# A two-helix minibinder for a hookworm SCP domain protein

Target, an SCP domain-containing protein from Ancylostoma ceylanicum: MISPFLLALQVFFAFPTQGLATKKGTGCGCFGYFYPCRNETLRKHLADGILSAWTSDENKPKYRCDLQSESQEVLLNSQYYWTRNDSWAKLEHRRKGNFRYQTDQMLTDFLNESVEVWKDGSKFDAVKGRTYFGCQLTANVKEKIVVCLFE

Starting binder, 85 residues: SEQEERELRQAQEEMRFYREQMQELARDMKMLRKILAAIKKSGLPEGEKRELIELVEYQLRRYRPRYNFSRKNYKDAEEAAKEFE

Backbone model:
């Protein structure tokens, strides 16, 4: 008979593949829900772009890896997560197209576009006053999507 | 052309990536279903059994959208690759 504590531990620890962008370690794991694992450069670039919407007089939110992980879940299944959490505010940007070849620069351009769309739409007003944020990105041949959650 | 070669290579890389992701997710879901069956057949107290069932079922619900996402992206990449035939 397997102990209930051993079963719980097996479920909790034995499935390290729960999120391709979530890894054990000192950092947030992969930024970019696609192979290969994207590095911290894209994540930091997006975070800096977002924080540029705060003035020196405003309290800037801090980046959180757990919100990056939750942004991934929202990106994968926004109906469940988005509708069930009153403590979060979400920013999202999507661009449909024909993206049969992409570079890190093209992904950087998409992230810059996302920040500019949110600035132009005054979307940051809804998230000022939040303390934390985290984001996740996916891209394929037909669509690019970035999601950020603020808490 | 060089551009077409890059586009085809990316589509093929995406197909491989999402196929591998589906395989990994399928293995994980299969293991979770085995664990669920073992919990249900166990002699554990009803309260502990129910808690473990809920934990495993919660994980399974998170895996299904991931699998569906990978399958869709695999099909989109396959479609793109076929344009070079």

The binder lays two helices along an extended site. At one end are the target's Leu7, Val11 and Phe15. The middle holds its aromatic loop, Tyr33 to Tyr35, and a helix bearing Glu73 and Leu76. At the other end lie its Arg100 to Gln102 and Asn140 to Lys142.

All structures and binding changes here are computed predictions, not measurements. Each step makes substitutions in the reference, the best design so far, and they carry forward only if the variant ranks better.

## The connecting loop and the two helix faces

Step 1 is L44E, in the loop between the binder's helices, where Leu44 has no steady target contact. The prediction is essentially unchanged. Glu44 grazes target Ser3 and the pose shifts, with binder Leu32 and Ile35 reaching target Phe12 while Ile35 leaves Val11. These changes may offset one another.

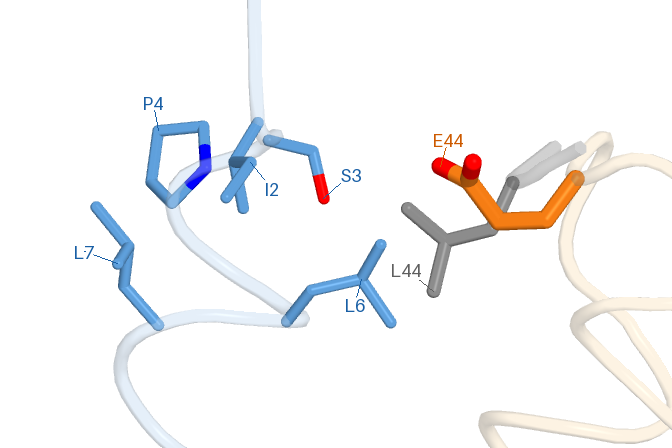
L44E near target Ser3, Pro4 and Leu7, with the old side chain gray, the new one orange and target residues blue. Here and below, any dashes link polar atoms that lie close in one sampled model; the text counts only contacts that most of the models share.

Step 2 combines Q21V/E24N/L52V/R66D. Binder Gln21 and Glu24 rest on target Leu20 and Thr17, Leu52 brushes Ala8, and Arg66 forms a salt bridge with Glu73 while touching Leu76. The predicted loss is large, and no reliable pose emerges. Aspartate facing target Glu73 could turn attraction into repulsion, though the other substitutions may contribute.

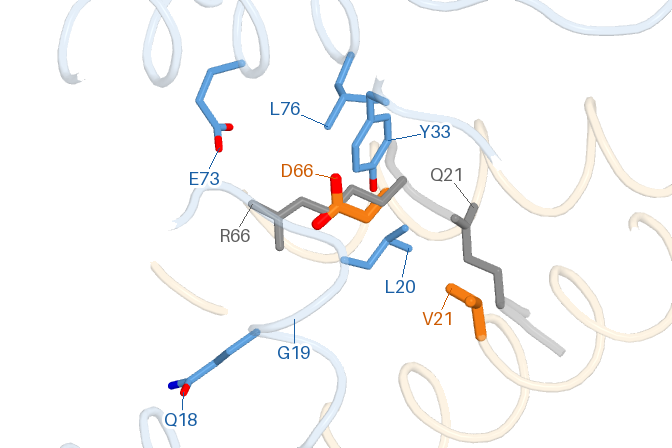
R66D and Q21V with target Leu20, Tyr33, Glu73 and Leu76.

In step 3, E14K/Y18I/L32E/D76E, binder Glu14 and Tyr18 start with only glancing contacts, Leu32 sits against target Val11, and Asp76 pairs with target Lys142. The variant ranks far worse and cannot be placed with confidence. One suspect is Glu32, which brings a charge to a hydrophobic patch.

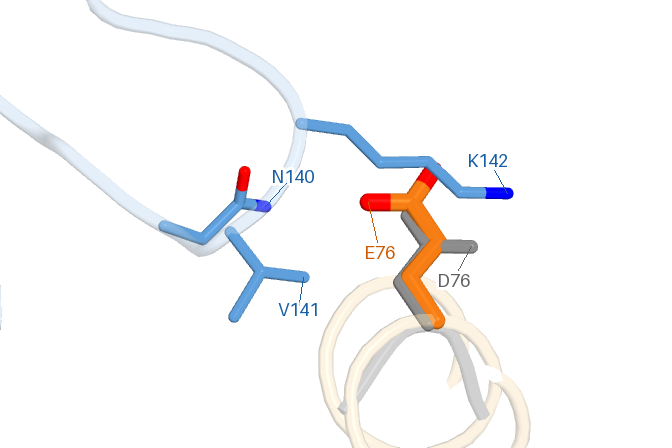
D76E, overlaid on the reference pose, beside target Asn140, Val141 and Lys142.

Step 4, L52A/N73F/D76T/A80S, stays within the second helix. Binder Leu52 skims target Ala8, Asn73 hydrogen-bonds to Asn140, Asp76 pairs with Lys142, and Ala80 touches Val141. Binding is predicted to weaken sharply, and the pose becomes uncertain. Phenylalanine cannot reproduce the asparagine's hydrogen bond, and shrinking Leu52 may loosen the binder's own packing.

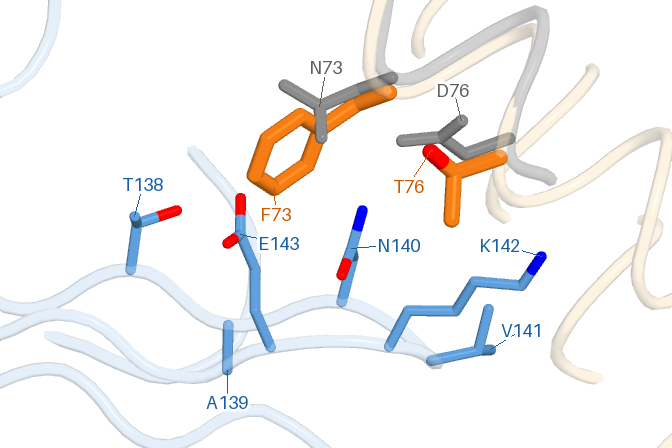
D76T and N73F along target Thr138 to Glu143.

## Around target Glu73 and the aromatic loop

Step 5 makes F17Q/L32M/R62H/E79Q. Binder Phe17 lies on target Phe34 and Tyr35, Leu32 on Val11, and Arg62 and Glu79 form salt bridges with Glu73 and Lys142, respectively. This variant comes out behind in the prediction. Gln17 retains only Tyr35, Met32 moves to Phe15, His62 hydrogen-bonds to Glu73, and Gln79 loses its partner. Reduced aromatic packing and weaker charge pairing could both matter.

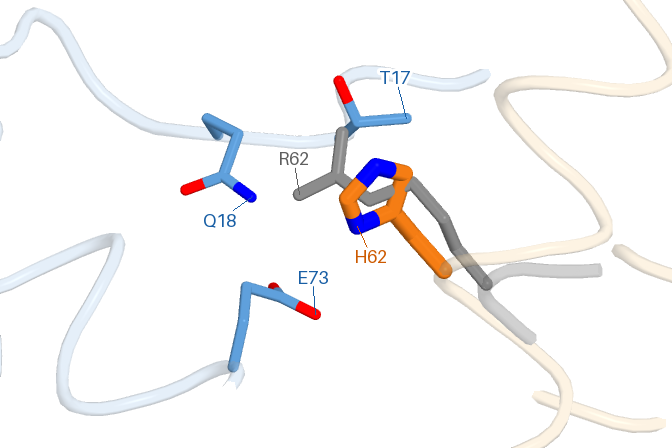
R62H beside target Thr17, Gln18 and Glu73.

Step 6 is R66H alone, replacing the binder arginine that pairs with target Glu73 and leans on Leu76. It ranks about level with the reference, which stays. His66 hydrogen-bonds to target Tyr33 and Glu73 and packs against Gln72, Glu73 and Leu76. A polar ring apparently makes up for the salt bridge.

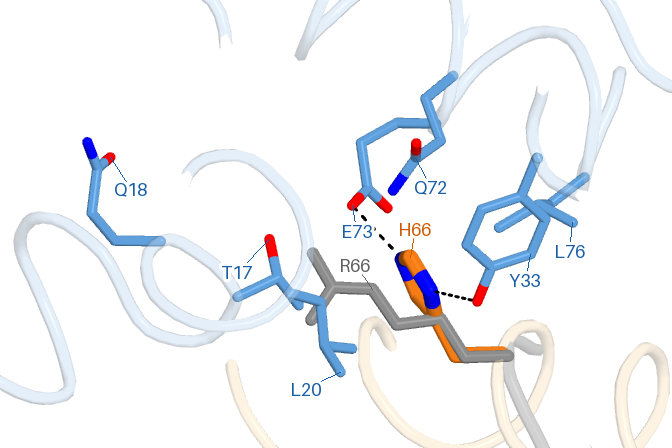
R66H among target Tyr33, Gln72, Glu73 and Leu76.

Step 7 pairs E48Y/F69S. Binder Glu48 makes no lasting contact, while Phe69 nestles among target Tyr33, Leu75, Leu76 and Thr138. The result is a large predicted loss, without a dependable pose. Serine would leave this mostly hydrophobic pocket unfilled, the likelier cause, although Tyr48 is not tested separately.

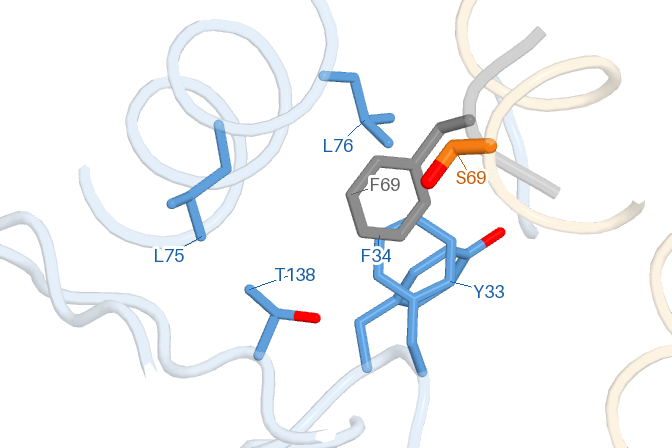
F69S with target Tyr33, Phe34, Leu75, Leu76 and Thr138.

## The Arg100 loop and positions along the helices

Step 8 brings Q10E/Y18E/E48D/E83M. Binder Gln10 lies against target Tyr101 and hydrogen-bonds to the Gln102 backbone, and Glu83 pairs with Arg100. Tyr18 only skirts the target, and Glu48 has no steady partner. The variant falls far behind in the prediction, with no trustworthy placement. Glutamate lacks glutamine's hydrogen-bond donor and methionine cannot form a salt bridge, so this end may lose its polar anchoring.

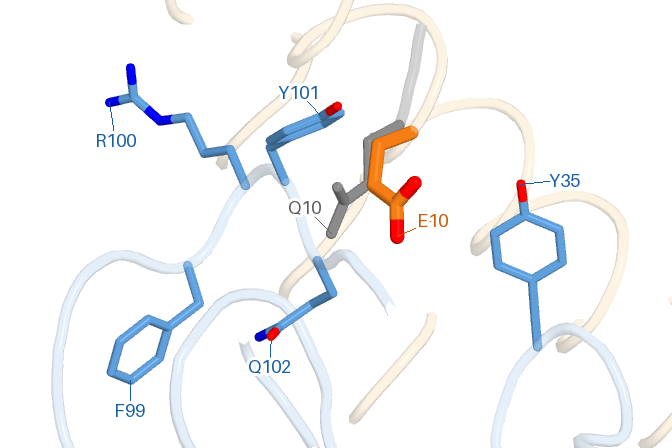
Q10E near target Arg100, Tyr101 and Gln102.

Step 9 tries A11I at a first-helix alanine with no steady target contact. It is predicted to strengthen binding and becomes the reference. Ile11 packs against target Arg100, while binder Glu7 gains contact with Tyr101 and Glu14 with Asn140. The larger, branched side chain probably fills a gap beside the nonpolar stem of the arginine.

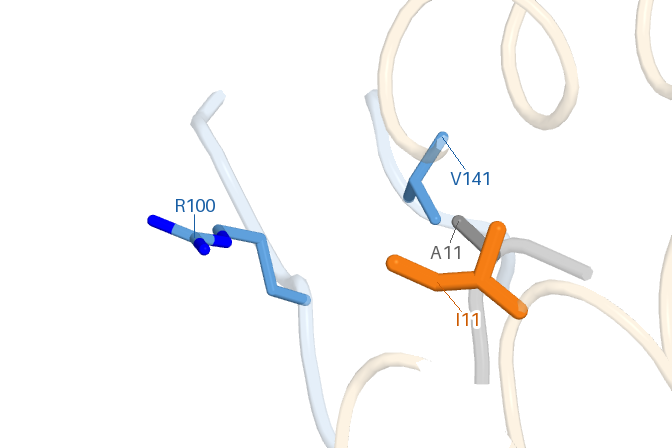
A11I beside target Arg100 and Val141.

Step 10 is E7D/Q21S/L52E/F84R. In the new reference, binder Glu7 pairs with target Arg100 and touches Tyr101, Gln21 hydrogen-bonds to Tyr33, Leu52 meets Ala8, and Phe84 rests on Arg100. It ranks much worse, and the binder has no convincing position. Glu52 puts charge beside a hydrophobic helix and Arg84 faces another arginine, either of which could be costly.

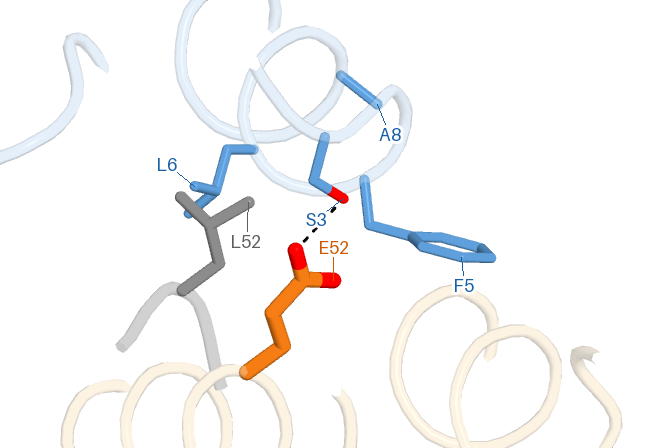
L52E near target Phe5, Leu6 and Ala8.

Step 11 introduces E7Y/D28P/P65F/R66P. Binder Glu7 engages target Arg100 and Tyr101, Asp28 touches Phe15, Pro65 touches Asn77, and Arg66 contacts Gln18, Glu73 and Leu76. A large predicted loss follows. Phe65 adds target Leu76 and Pro66 packs on Tyr33 and Leu76, but the salt bridges from positions 7 and 66 vanish, as does position 28's contact. The new prolines may also distort both helices.

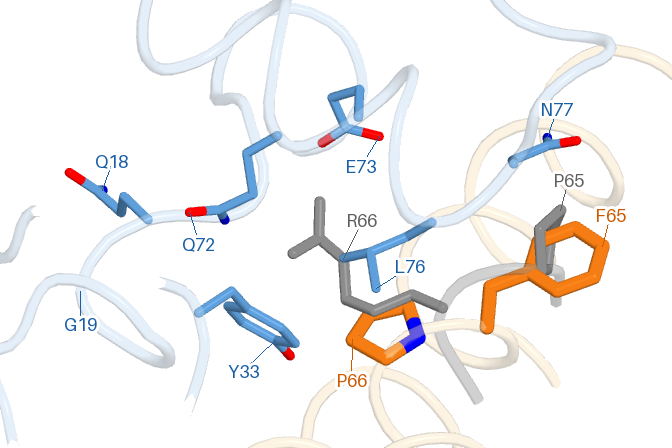
R66P and P65F with target Tyr33, Glu73, Leu76 and Asn77.

Step 12 applies Q10L/E14P/E24D/N73L. Binder Gln10 and Asn73 hydrogen-bond to the target's Gln102 backbone and Asn140, respectively, while Glu14 touches Asn140 and Glu24 brushes Gln18. Binding is predicted to weaken. Both leucines keep their packing partners but cannot make the hydrogen bonds, Pro14 meets target Tyr35, and Asp24 has no steady contact. Fresh contacts nearby seem not to repay the lost bonds or possible strain from proline.

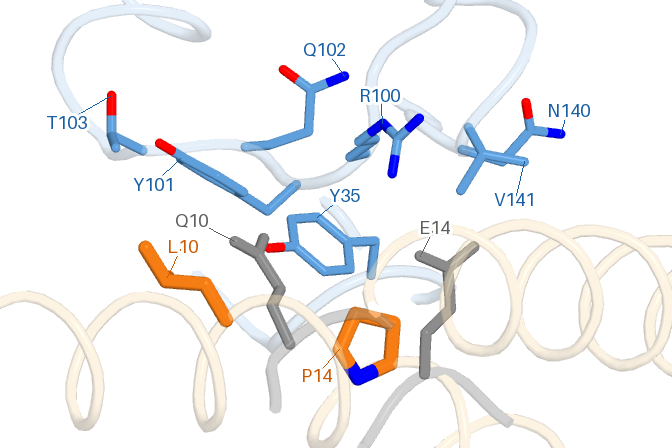
Q10L and E14P with target Tyr35, Tyr101, Gln102 and Asn140.

## Target Tyr33, Glu73 and Lys142

Step 13 combines D28A/P45S/P65A/S70N. Binder Asp28 touches target Phe15, Pro45 has no steady partner, Pro65 meets Asn77, and Ser70 just reaches Tyr33. The variant comes out ahead in the prediction, and all four substitutions enter the reference. Asn70 packs against and hydrogen-bonds to target Tyr33, and Ala65 keeps Asn77, while Ala28 and Ser45 make no steady contact. The new bond, a more regular helix without Pro65, and less charge near Phe15 are all plausible contributors.

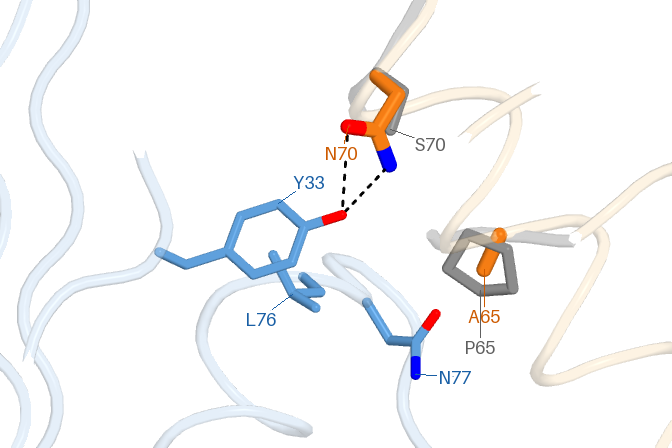
P65A and S70N beside target Tyr33, Leu76 and Asn77.

Step 14 is Q59A/D76L. Binder Gln59 has no persistent contact, and Asp76 forms a salt bridge with target Lys142. The prediction hardly moves, so the reference stands. Ala59 touches target Phe12 and Leu76 still packs on Lys142, although neither position 76 nor binder Glu79 now pairs with that charge. These salt bridges may be worth little, or the hydrophobic contacts may compensate.

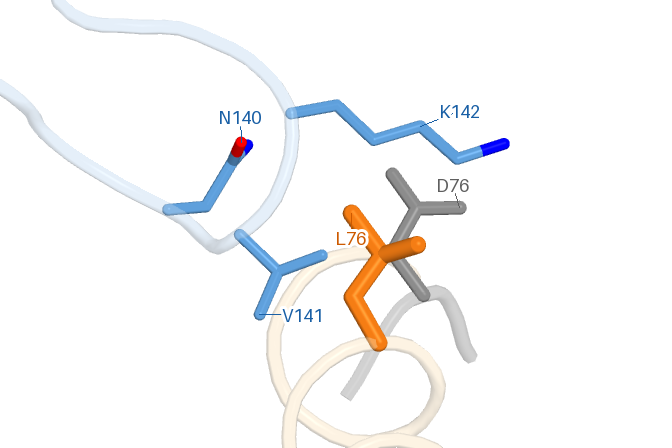
D76L next to target Asn140, Val141 and Lys142.

Step 15 makes R62V/R66L/N70I/D76M. Both binder arginines pair with target Glu73, Asn70 bonds to Tyr33, and Asp76 pairs with Lys142. It ranks far worse. The pose shifts, with Val62 scarcely reaching Glu73, Leu66 lying on target Phe34 and Leu76, Ile70 disengaged, and Met76 against Lys142. Since step 14 tolerates a hydrophobic residue at 76, the lost polar bonds to Glu73 and Tyr33 are the likelier explanation.

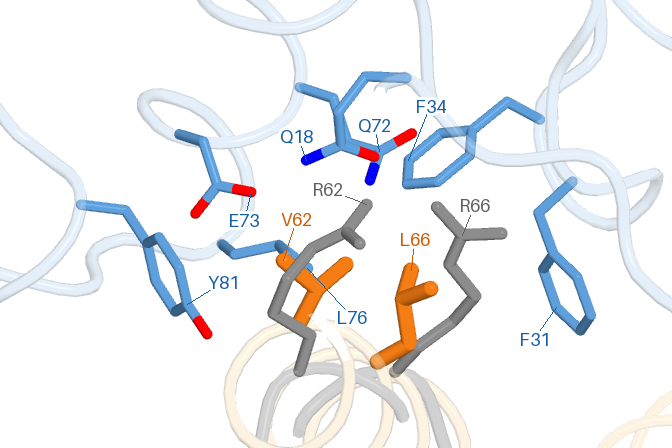
R66L and R62V with target Phe34, Glu73 and Leu76.

## The Arg100 loop, Phe15 and Glu73

Step 16 tries Q10L/I11S/A38M/L55M. Binder Gln10 contacts target Tyr101 and the Gln102 backbone, Ile11 now only brushes Arg100 and Val141, and Ala38 and Leu55 have no steady partners. The predicted loss is large. Leu10 keeps Tyr101 without the backbone bond, Ser11 and both methionines make no lasting contact, and binder Gln21 loses its bond to target Tyr33. The result fits steps 9 and 12, suggesting value in bulk at 11 and an amide at 10.

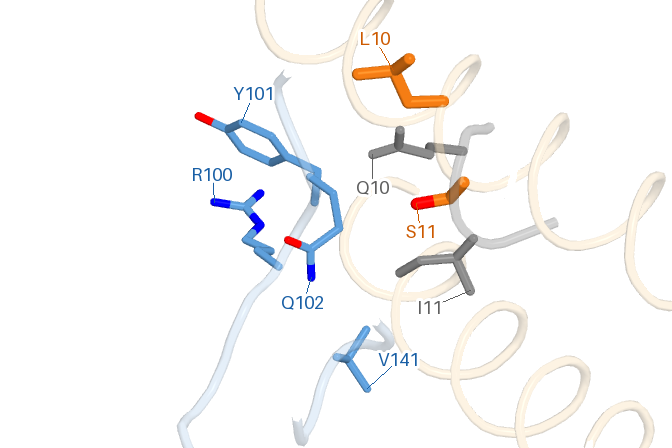
Q10L and I11S beside target Arg100, Tyr101, Gln102 and Val141.

Step 17 pairs E7R/Y63K. Binder Glu7 forms a salt bridge with target Arg100 and touches Tyr101, and Tyr63 lies on Phe15. The variant trails far behind in the prediction. Arg7 keeps only Tyr101, Lys63 grazes target Pro16 and Thr17, and binder Gln10 and Gln21 lose their hydrogen bonds. Repulsion from Arg100 is a plausible cause, though Lys63 may share the blame.

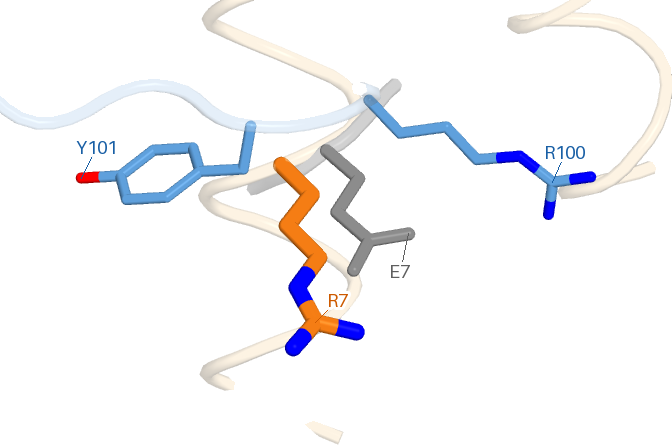
E7R with target Arg100 and Tyr101.

Step 18 makes E7R/R16E/F17A/I35A. Binder Glu7 again starts against target Arg100 and Tyr101, Arg16 has no steady contact, Phe17 spans Tyr33 to Tyr35, and Ile35 touches Val11. Binding is predicted to weaken greatly. Arg7 and Glu16 find no stable partner, Ala17 retains only Tyr35, and Ala35 meets target Leu7. The charge reversal at 7 and the reduced hydrophobic packing probably add up.

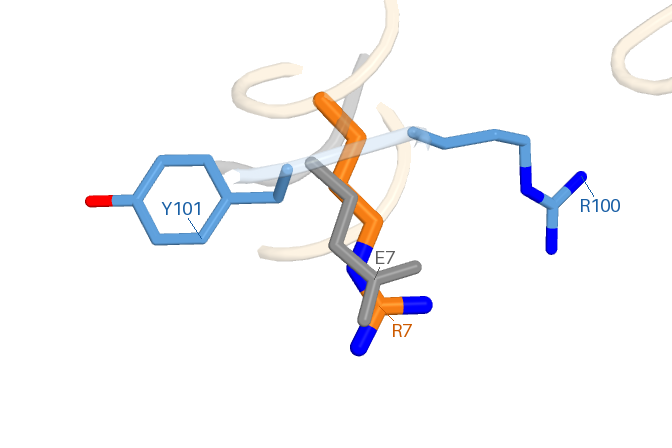
E7R near target Arg100 and Tyr101.

Step 19 is Y63L/R66H. Binder Tyr63 rests on target Phe15, while Arg66 pairs with Glu73 and touches Leu76. The pair gives a predicted gain and is kept. Leu63 has no steady target contact, His66 hydrogen-bonds to Glu73 and retains Leu76, and binder Arg62 packs against Glu73. R66H alone is neutral in step 6, on an earlier reference, so the gain may come from Leu63 or from the combination. The contacts do not settle which.

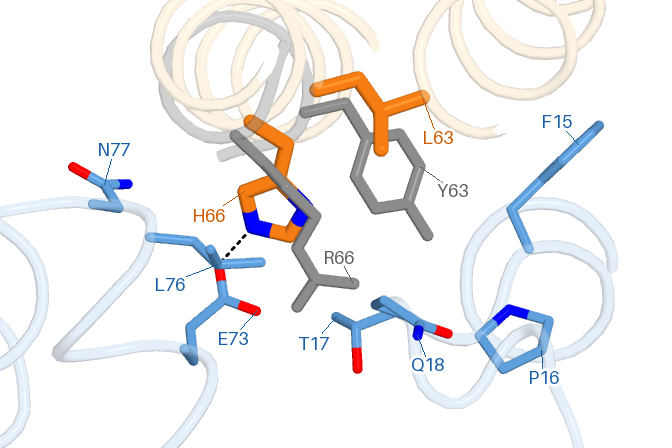
R66H and Y63L with target Phe15, Thr17, Glu73 and Leu76.

## The complex and what the target favors

The best design is that of step 19, carrying A11I/D28A/P45S/Y63L/P65A/R66H/S70N. It ranks far better than the start, and its interface is predicted with confidence.

Final binder: SEQEERELRQIQEEMRFYREQMQELARAMKMLRKILAAIKKSGLSEGEKRELIELVEYQLRRLRAHYNFNRKNYKDAEEAAKEFE

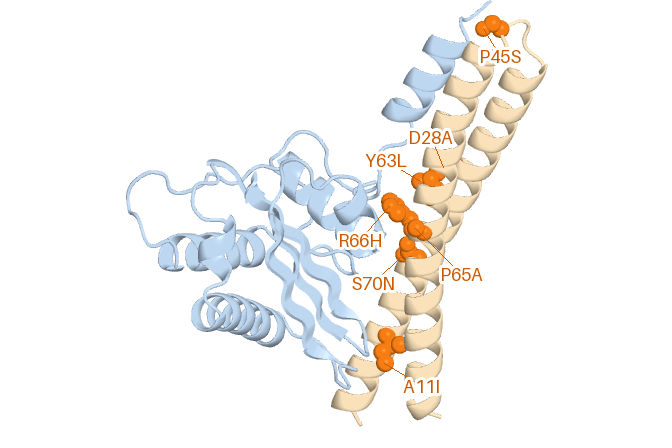
The final complex, with the target pale blue, the binder pale orange and side chains that differ from the start as orange spheres.

The predictions favor hydrophobic packing at one end of the site, where binder Met31, Leu32, Ile35, Leu52 and Leu55 cover the target's N-terminal helix and Phe15. In the middle they favor aromatic side chains at binder positions 17 and 69, against the target's Tyr33 loop and Leu76. Target Glu73 suits polar donors, Arg62 and either histidine or arginine at 66, and target Tyr33 accepts a hydrogen bond from Asn70.

Around target Arg100, the favored arrangement is acidic Glu7 and Glu83 with nonpolar Ile11 and Phe84. Amides at binder positions 10 and 73 bond to the target's Gln102 backbone and Asn140. The salt bridges to target Lys142 appear more negotiable.

The predictions argue against like charges facing target Glu73 or Arg100, charges on the hydrophobic patch, small replacements for the aromatic anchors, nonpolar replacements for the hydrogen-bonding residues, and new prolines within the helices. Most of this rests on combined substitutions, and only A11I shows a predicted gain on its own.